Designing a minibinder against KH domain containing 1 like

The target is the rodent protein KH domain containing 1 like.

Target sequence: MSTLGKKAWWTLPENFHSPLVLYMEEDLEKHIFGQGDEYLHSIEVHSHTLIQLEPWFTATGQTRVIVVGPPRARKWLLSMIRSLGSRDWCCQDQ

Starting binder sequence: QREERREERREERRREYKRELIKLEDKFSEEADRLVREYVRELEEARNSGSIRRIRKRFFRKIQELGDEFKKKVDELKREFRQ

The two are predicted to dock like this:
Amino acid sequence: MSTLGKKAWWTLPENFHSPLVLYMEEDLEKHIFGQGDEYLHSIEVHSHTLIQLEPWFTATGQTRVIVVGPPRARKWLLSMIRSLGSRDWCCQDQ
Amino acid sequence: QREERREERREERRREYKRELIKLEDKFSEEADRLVREYVRELEEARNSGSIRRIRKRFFRKIQELGDEFKKKVDELKREFRQ
Repeated sequence: MSTLGKKAWWTLPENFHSPLVLYMEEDLEKHIFGQGDEYLHSIEVHSHTLIQLEPWFTATGQTRVIVVGPPRARKWLLSMIRSLGSRDWCCQDQ
Repeated sequence: QREERREERREERRREYKRELIKLEDKFSEEADRLVREYVRELEEARNSGSIRRIRKRFFRKIQELGDEFKKKVDELKREFRQ
């Protein structure tokens, strides 16, 4: 007898094939995820993603952020991060 | 007649491939679910940011390794059923 329930997103291997990779300044990283990563788990739960933080990844001290999850969830998280970063110049200041 | 038998063999091989793929997907799902549940439990017990970062680093290594292993096995399966 087959199950009729939905599988959790992390049981689908396709959600790990194309991670979203971001680089952000340490100040922004700590603003979003907290000084001691205290917001990180809540963000993962609400965004349906799993997030790896690699601080001081670049020579200038940027954090590499790696996000896995369903494509729509990754896109939503990127939008949230951009909104929280208060950066809105890419389409307006040429 | 002969053409019908060739199509039947191709269809049977496609069904075999799907069955083996489902087995691989089920194994991945079982292992991934186990890893995530352990991860969540460890996070709930963690007391400081150092422990949290270590727990996350270990988990991401394991889940990426599982994903890589799955992809490798699927690629092997595809080659096996093309021949």

All structures and effects on binding described here come from computation, not from measurement.

Trial 1 makes two changes in the binder's first helix, S29->G and D33->N, and the pair is predicted to improve binding. S29 lies against the target's T11 and hydrogen-bonds to its backbone, whereas glycine only grazes it. N33 preserves the aspartate's hydrogen bond to the target's W10, without the charge. Elsewhere, binder A32 settles against W10 and binder F60 reaches target V68, while binder Y39 loses its packing with target L50. The helix may sit more snugly, though neither change can be credited alone. This design becomes the baseline.

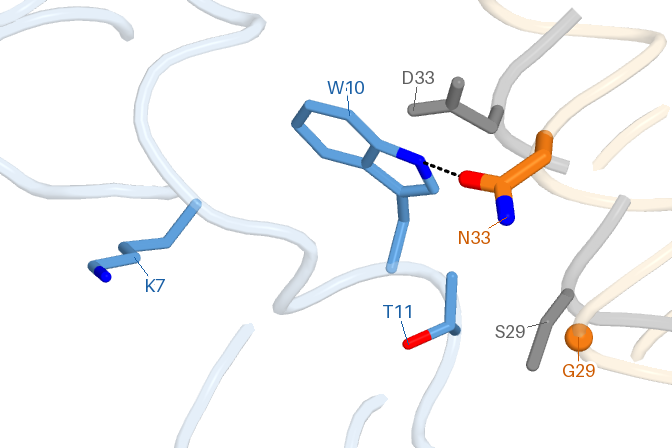
S29->G and D33->N near target K7, W10 and T11, with old side chains in gray, new ones in orange and target residues in blue. Only one of the repeated predictions is pictured each time, with dashes for its possible hydrogen bonds; the discussion ignores those that don't recur across predictions.

Trial 2 tries A32->L in the first helix, which is predicted to be strongly deleterious. The alanine's methyl group rests on the target's W10, and with leucine there the binder has no reliable placement. Probably the space is too tight for a larger side chain, even a hydrophobic one.

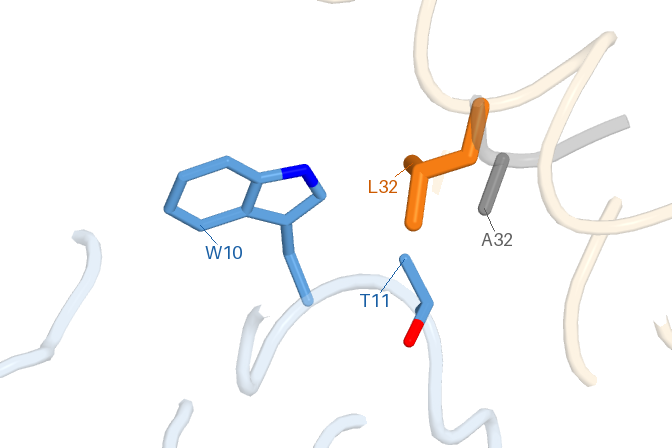
A32->L beside target W10 and T11.

Trial 3 combines N33->I with F60->S and is predicted to diminish binding sharply. Isoleucine cannot make N33's hydrogen bond to the target's W10. In the second helix, serine removes a ring that covers the target's strand residues L50, I51, Q52, I66 and V68. No convincing complex emerges, and either loss could be responsible.

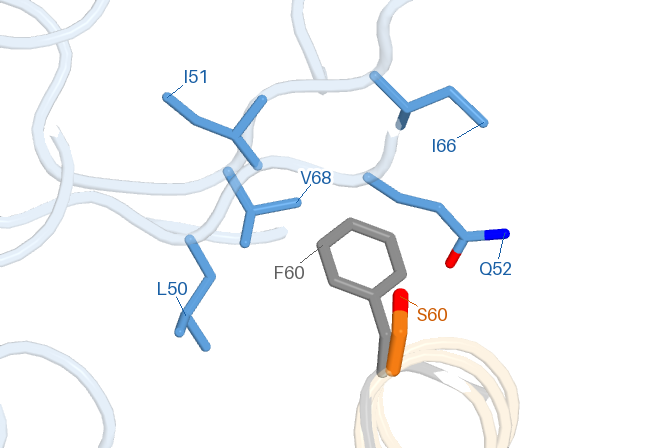
F60->S near target L50, I51, Q52, I66 and V68, with the variant superimposed on the baseline's pose.

In trial 4, F28->M and R56->W together are predicted to impair binding severely. F28, in the first helix, nestles against the target's T11, P13 and F16. R56, in the second, lies along target L40, forms a salt bridge with E44 and hydrogen-bonds to the backbone of I51. Methionine lacks the flat ring and tryptophan lacks the charge, but the blame cannot be divided, and the variant's position on the target is uncertain.

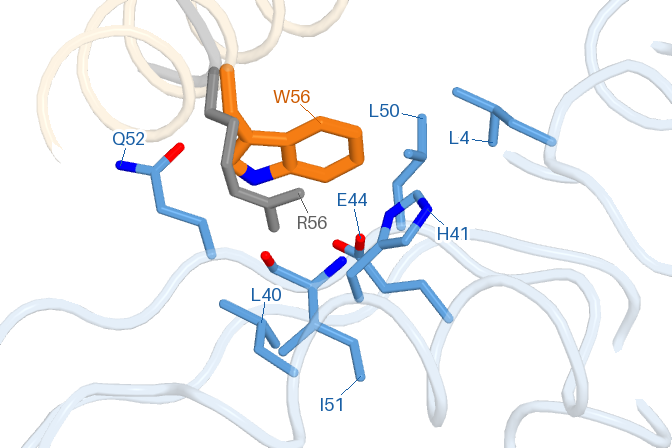
R56->W near target L4, L40, H41, E44, L50, I51 and Q52, with the variant overlaid on the baseline's pose.

Trial 5 introduces A32->Y, and the change is predicted to be deleterious. A tyrosine might in principle stack with the target's W10, but the alanine's close contact gives way to a complex that cannot be modelled with confidence. As with leucine, lack of room is the likely cause.

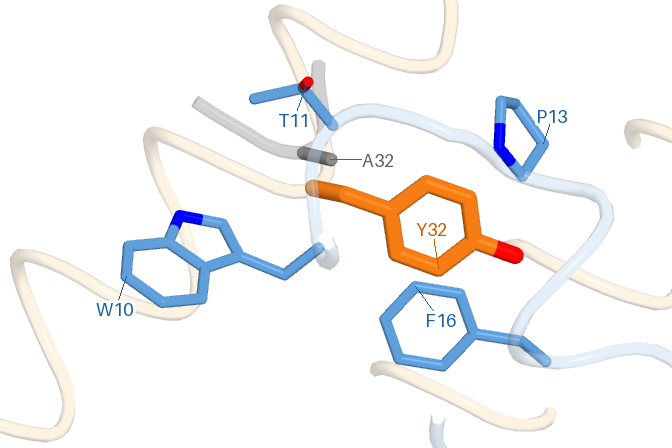
A32->Y with target W10, T11, P13 and F16.

Trial 6 makes K57->R in the second helix and is predicted to boost binding. The lysine has no lasting contact with the target, and the arginine just brushes the target's Q52. Arginine keeps the charge and offers a broader polar tip, but so faint a contact does not really explain the gain. R57 joins the baseline.

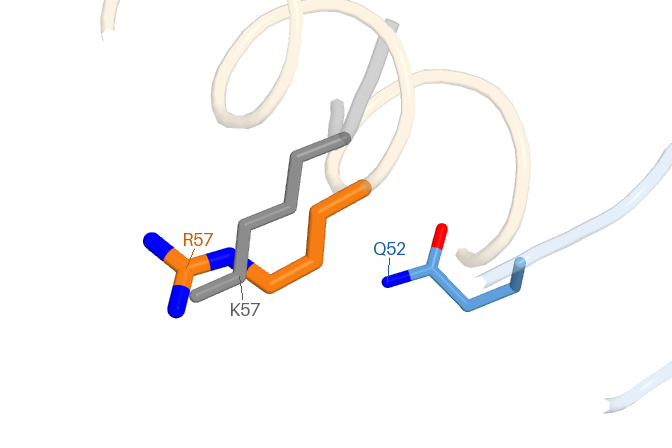
K57->R next to target Q52.

In trial 7, V36->F in the first helix is predicted to impair binding. Both valine and phenylalanine lean on the target's W10, so the ring finds no new partner, and binder F60 loses contact with target I51. The extra bulk may nudge the binder away from its earlier fit.

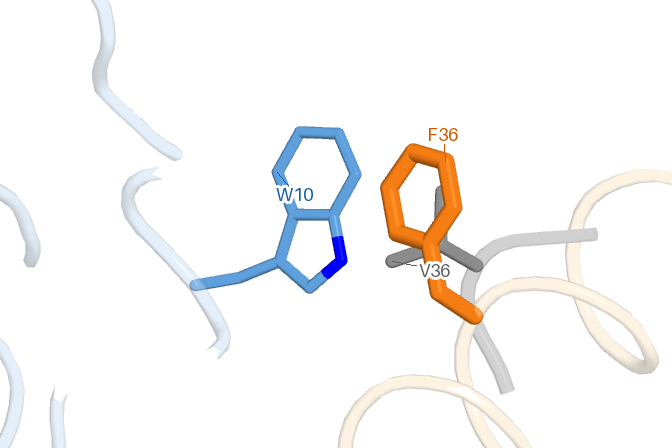
V36->F beside target W10.

Trial 8 tests G67->Y in the second helix, a change predicted to be beneficial. Glycine makes only glancing contact with the target's H17. Tyrosine spreads across the target's P13, F16 and H17 and hydrogen-bonds to the histidine. A ring suits proline and aromatic surfaces, and here it seems to fill space that was empty. Replacing glycine may also steady the helix. Y67 is carried forward.

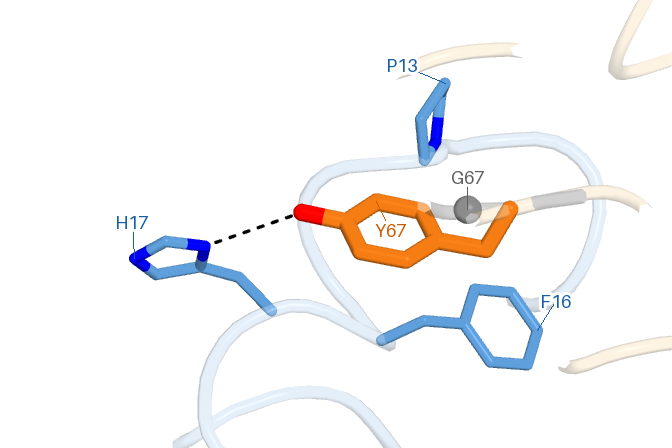
G67->Y with target P13, F16 and H17.

For trial 9 the change is F60->H, and it is predicted to be neutral. Histidine stays against the target's L50 and Q52 but gives up the phenylalanine's contacts with I66 and V68. In exchange it hydrogen-bonds to Q52 and to the backbone of target I51. The polar gains apparently offset the lost hydrophobic packing, so this site accepts either ring. The baseline keeps F60.

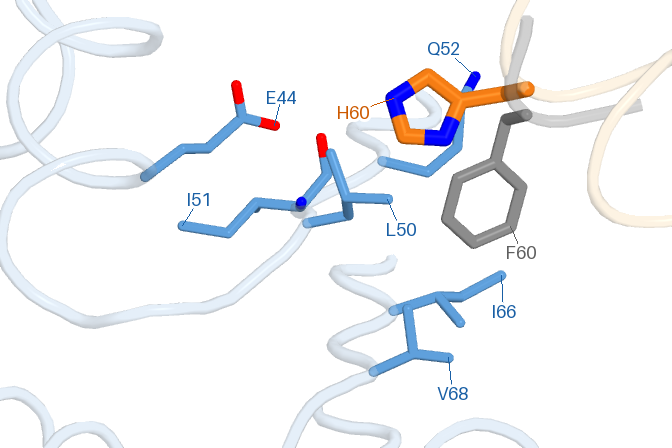
F60->H among target E44, L50, I51, Q52, I66 and V68.

Trial 10 pairs V36->T with R56->Q, which is predicted to diminish binding greatly. Threonine, similar in shape to valine, still meets the target's W10. Glutamine only skims target L40, H41 and E44, losing the arginine's salt bridge to E44 and its hydrogen bond to the I51 backbone, and the binder shifts on the target. The contacts point toward position 56, although the threonine may contribute.

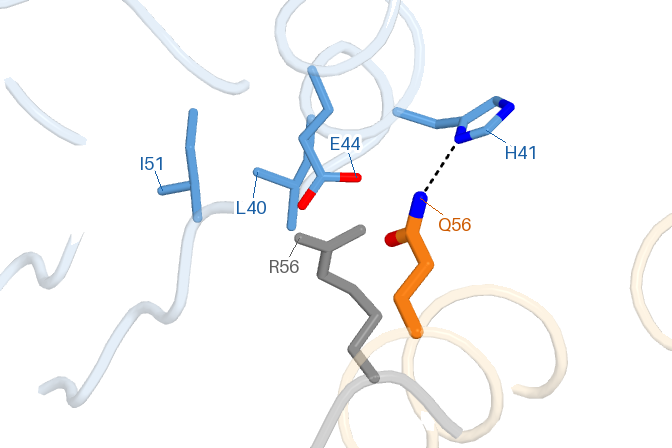
R56->Q near target L40, H41, E44 and I51.

With F28->V, trial 11 is predicted to be highly deleterious. The phenylalanine spans the target's T11, P13 and F16, while valine scarcely reaches P13. Binder Y67 also rearranges, gaining a hydrogen bond to the backbone of target W10 but losing both its packing and its hydrogen bond with H17. Hydrophobic character alone seems insufficient at position 28, where the ring's reach probably fills the site and helps keep Y67 in place.

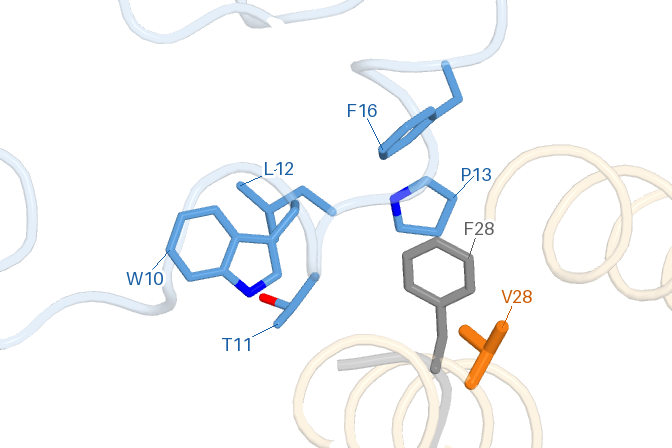
F28->V with target W10, T11, L12, P13 and F16.

Trial 12 brings in R2->Y and Q64->M, and the combination is predicted to improve binding. Position 2, at the start of the first helix, makes no persistent target contact with either side chain. In the second helix, Q64 likewise has no stable partner, but methionine lies against the target's F16, as a flexible nonpolar chain readily does with an aromatic ring. That contact is the more plausible source of the gain, though the changes are not tested separately. Both enter the baseline.

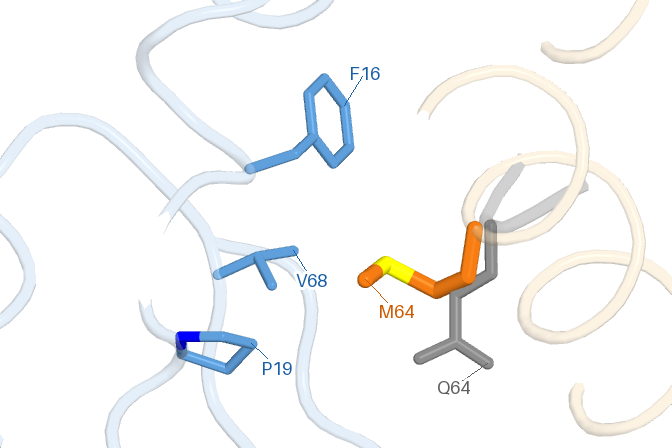
Q64->M near target F16, P19 and V68.

Trial 13 makes Y67->I, which is predicted to diminish binding. Isoleucine still touches the target's P13 and F16, but the tyrosine's packing and hydrogen bond with H17 are gone. This suggests that part of the tyrosine's value lies in engaging the histidine, which a shorter, purely nonpolar side chain fails to do.

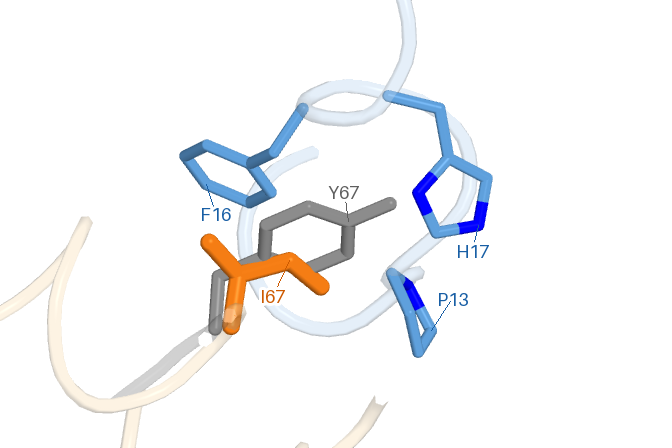
Y67->I beside target P13, F16 and H17.

In trial 14, N48->G is predicted to leave binding essentially unchanged. The position lies in the loop between the binder's helices, and neither residue makes sustained contact with the target, which fits the lack of an effect. N48 stays.

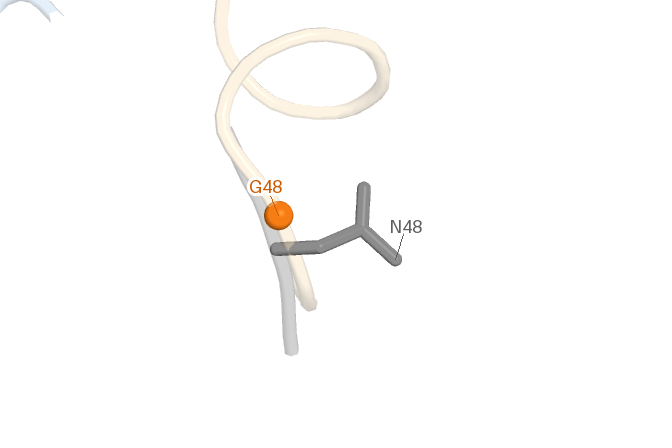
N48->G, with no target residue close enough to be drawn.

Trial 15 tries A32->W and is predicted to impair binding heavily. In place of the alanine's compact contact with the target's W10, there is no dependable binding arrangement. Leucine, tyrosine and tryptophan are all unfavorable here, so the common problem appears to be exceeding the space that alanine fits, whether the side chain is aliphatic or aromatic.

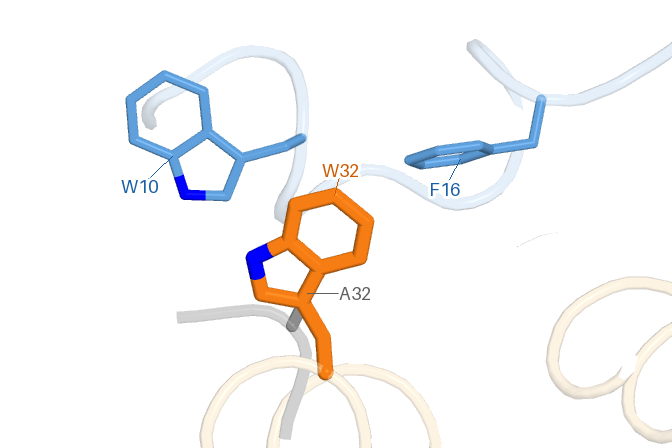
A32->W near target W10 and F16.

The change in trial 16, K27->R in the first helix, is predicted to be neutral. Although it is next in sequence to binder F28, this position does not engage the target consistently as lysine or as arginine, and the charge is conserved. The baseline retains K27.

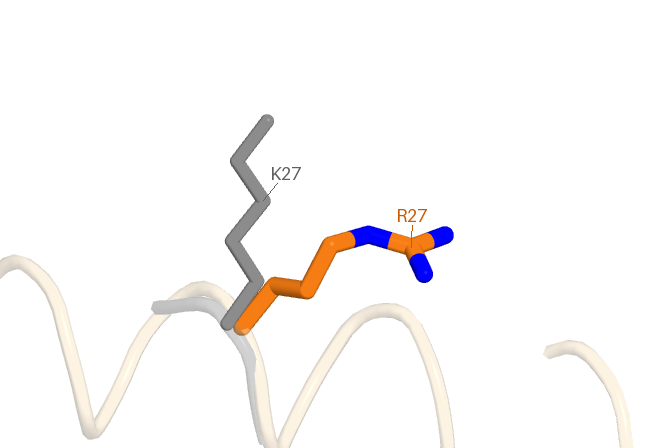
K27->R, with no target residue within drawing distance.

Trial 17 tests R56->L, a change predicted to be very deleterious. Leucine maintains the contact with the target's L40 but can form neither the salt bridge to E44 nor the hydrogen bond to the I51 backbone. Binder R53 newly packs against target D37, which evidently does not compensate. Because this change is made alone, it singles out R56, and implies that the charged, hydrogen-bonding tip is what matters. The trials containing tryptophan or glutamine here agree with that reading.

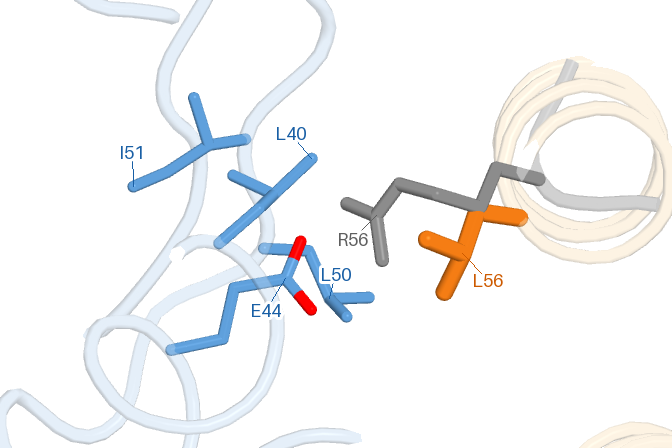
R56->L with target L40, E44, L50 and I51.

Trial 18 shortens a side chain in the second helix with I63->V, and this is predicted to have little effect on binding. Valine touches the target's F16 as isoleucine does, so the extra carbon seems dispensable. I63 remains in the baseline.

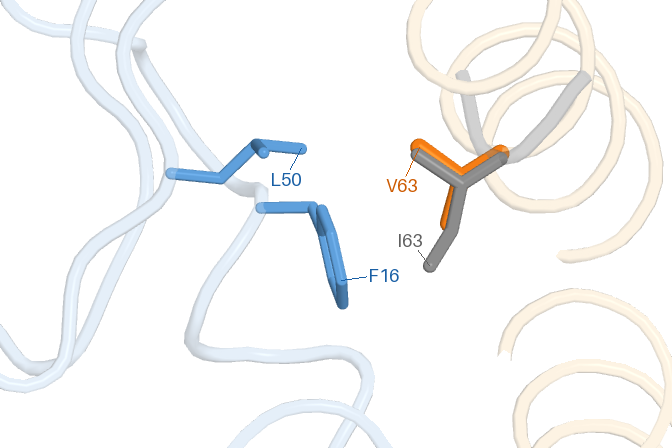
I63->V near target F16 and L50.

The best design overall is the one from trial 12, carrying R2->Y, S29->G, D33->N, K57->R, Q64->M and G67->Y. It is predicted to bind far better than the starting design, and its interface is modelled with confidence.

Final binder sequence: QYEERREERREERRREYKRELIKLEDKFGEEANRLVREYVRELEEARNSGSIRRIRRRFFRKIMELYDEFKKKVDELKREFRQ

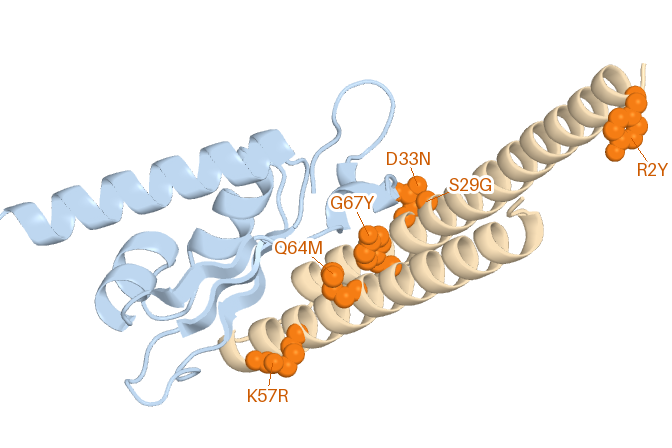
The whole final complex, with the target in pale blue, the binder in pale orange and side chains that differ from the start as orange spheres.

For this target, the predictions favor broad hydrophobic coverage of its P13 and F16. Binder F28 supplies a large ring that also meets target T11 and L12, and Y67 supplies another that packs and hydrogen-bonds with target H17. Binder I63, M64 and F70 complete the patch, with valine serving equally well at 63. Around the target's W10, the predictions favor a close fit from compact residues: alanine at binder position 32 and valine at 36, with N33 providing a hydrogen bond.

On the other side of the interface, the predictions favor arginine at binder position 56, where it reaches the target's L40, E44 and I51 backbone at once. Binder R53 adds a salt bridge to target D37, and arginine is preferred to lysine at 57 for reasons that remain unclear. The target's strands take binder F59 against L50 and a ring at 60, either phenylalanine or histidine. The changes to avoid, by these predictions, are added bulk at 32 or 36, a short aliphatic side chain at 28 or 67, and loss of the arginine at 56.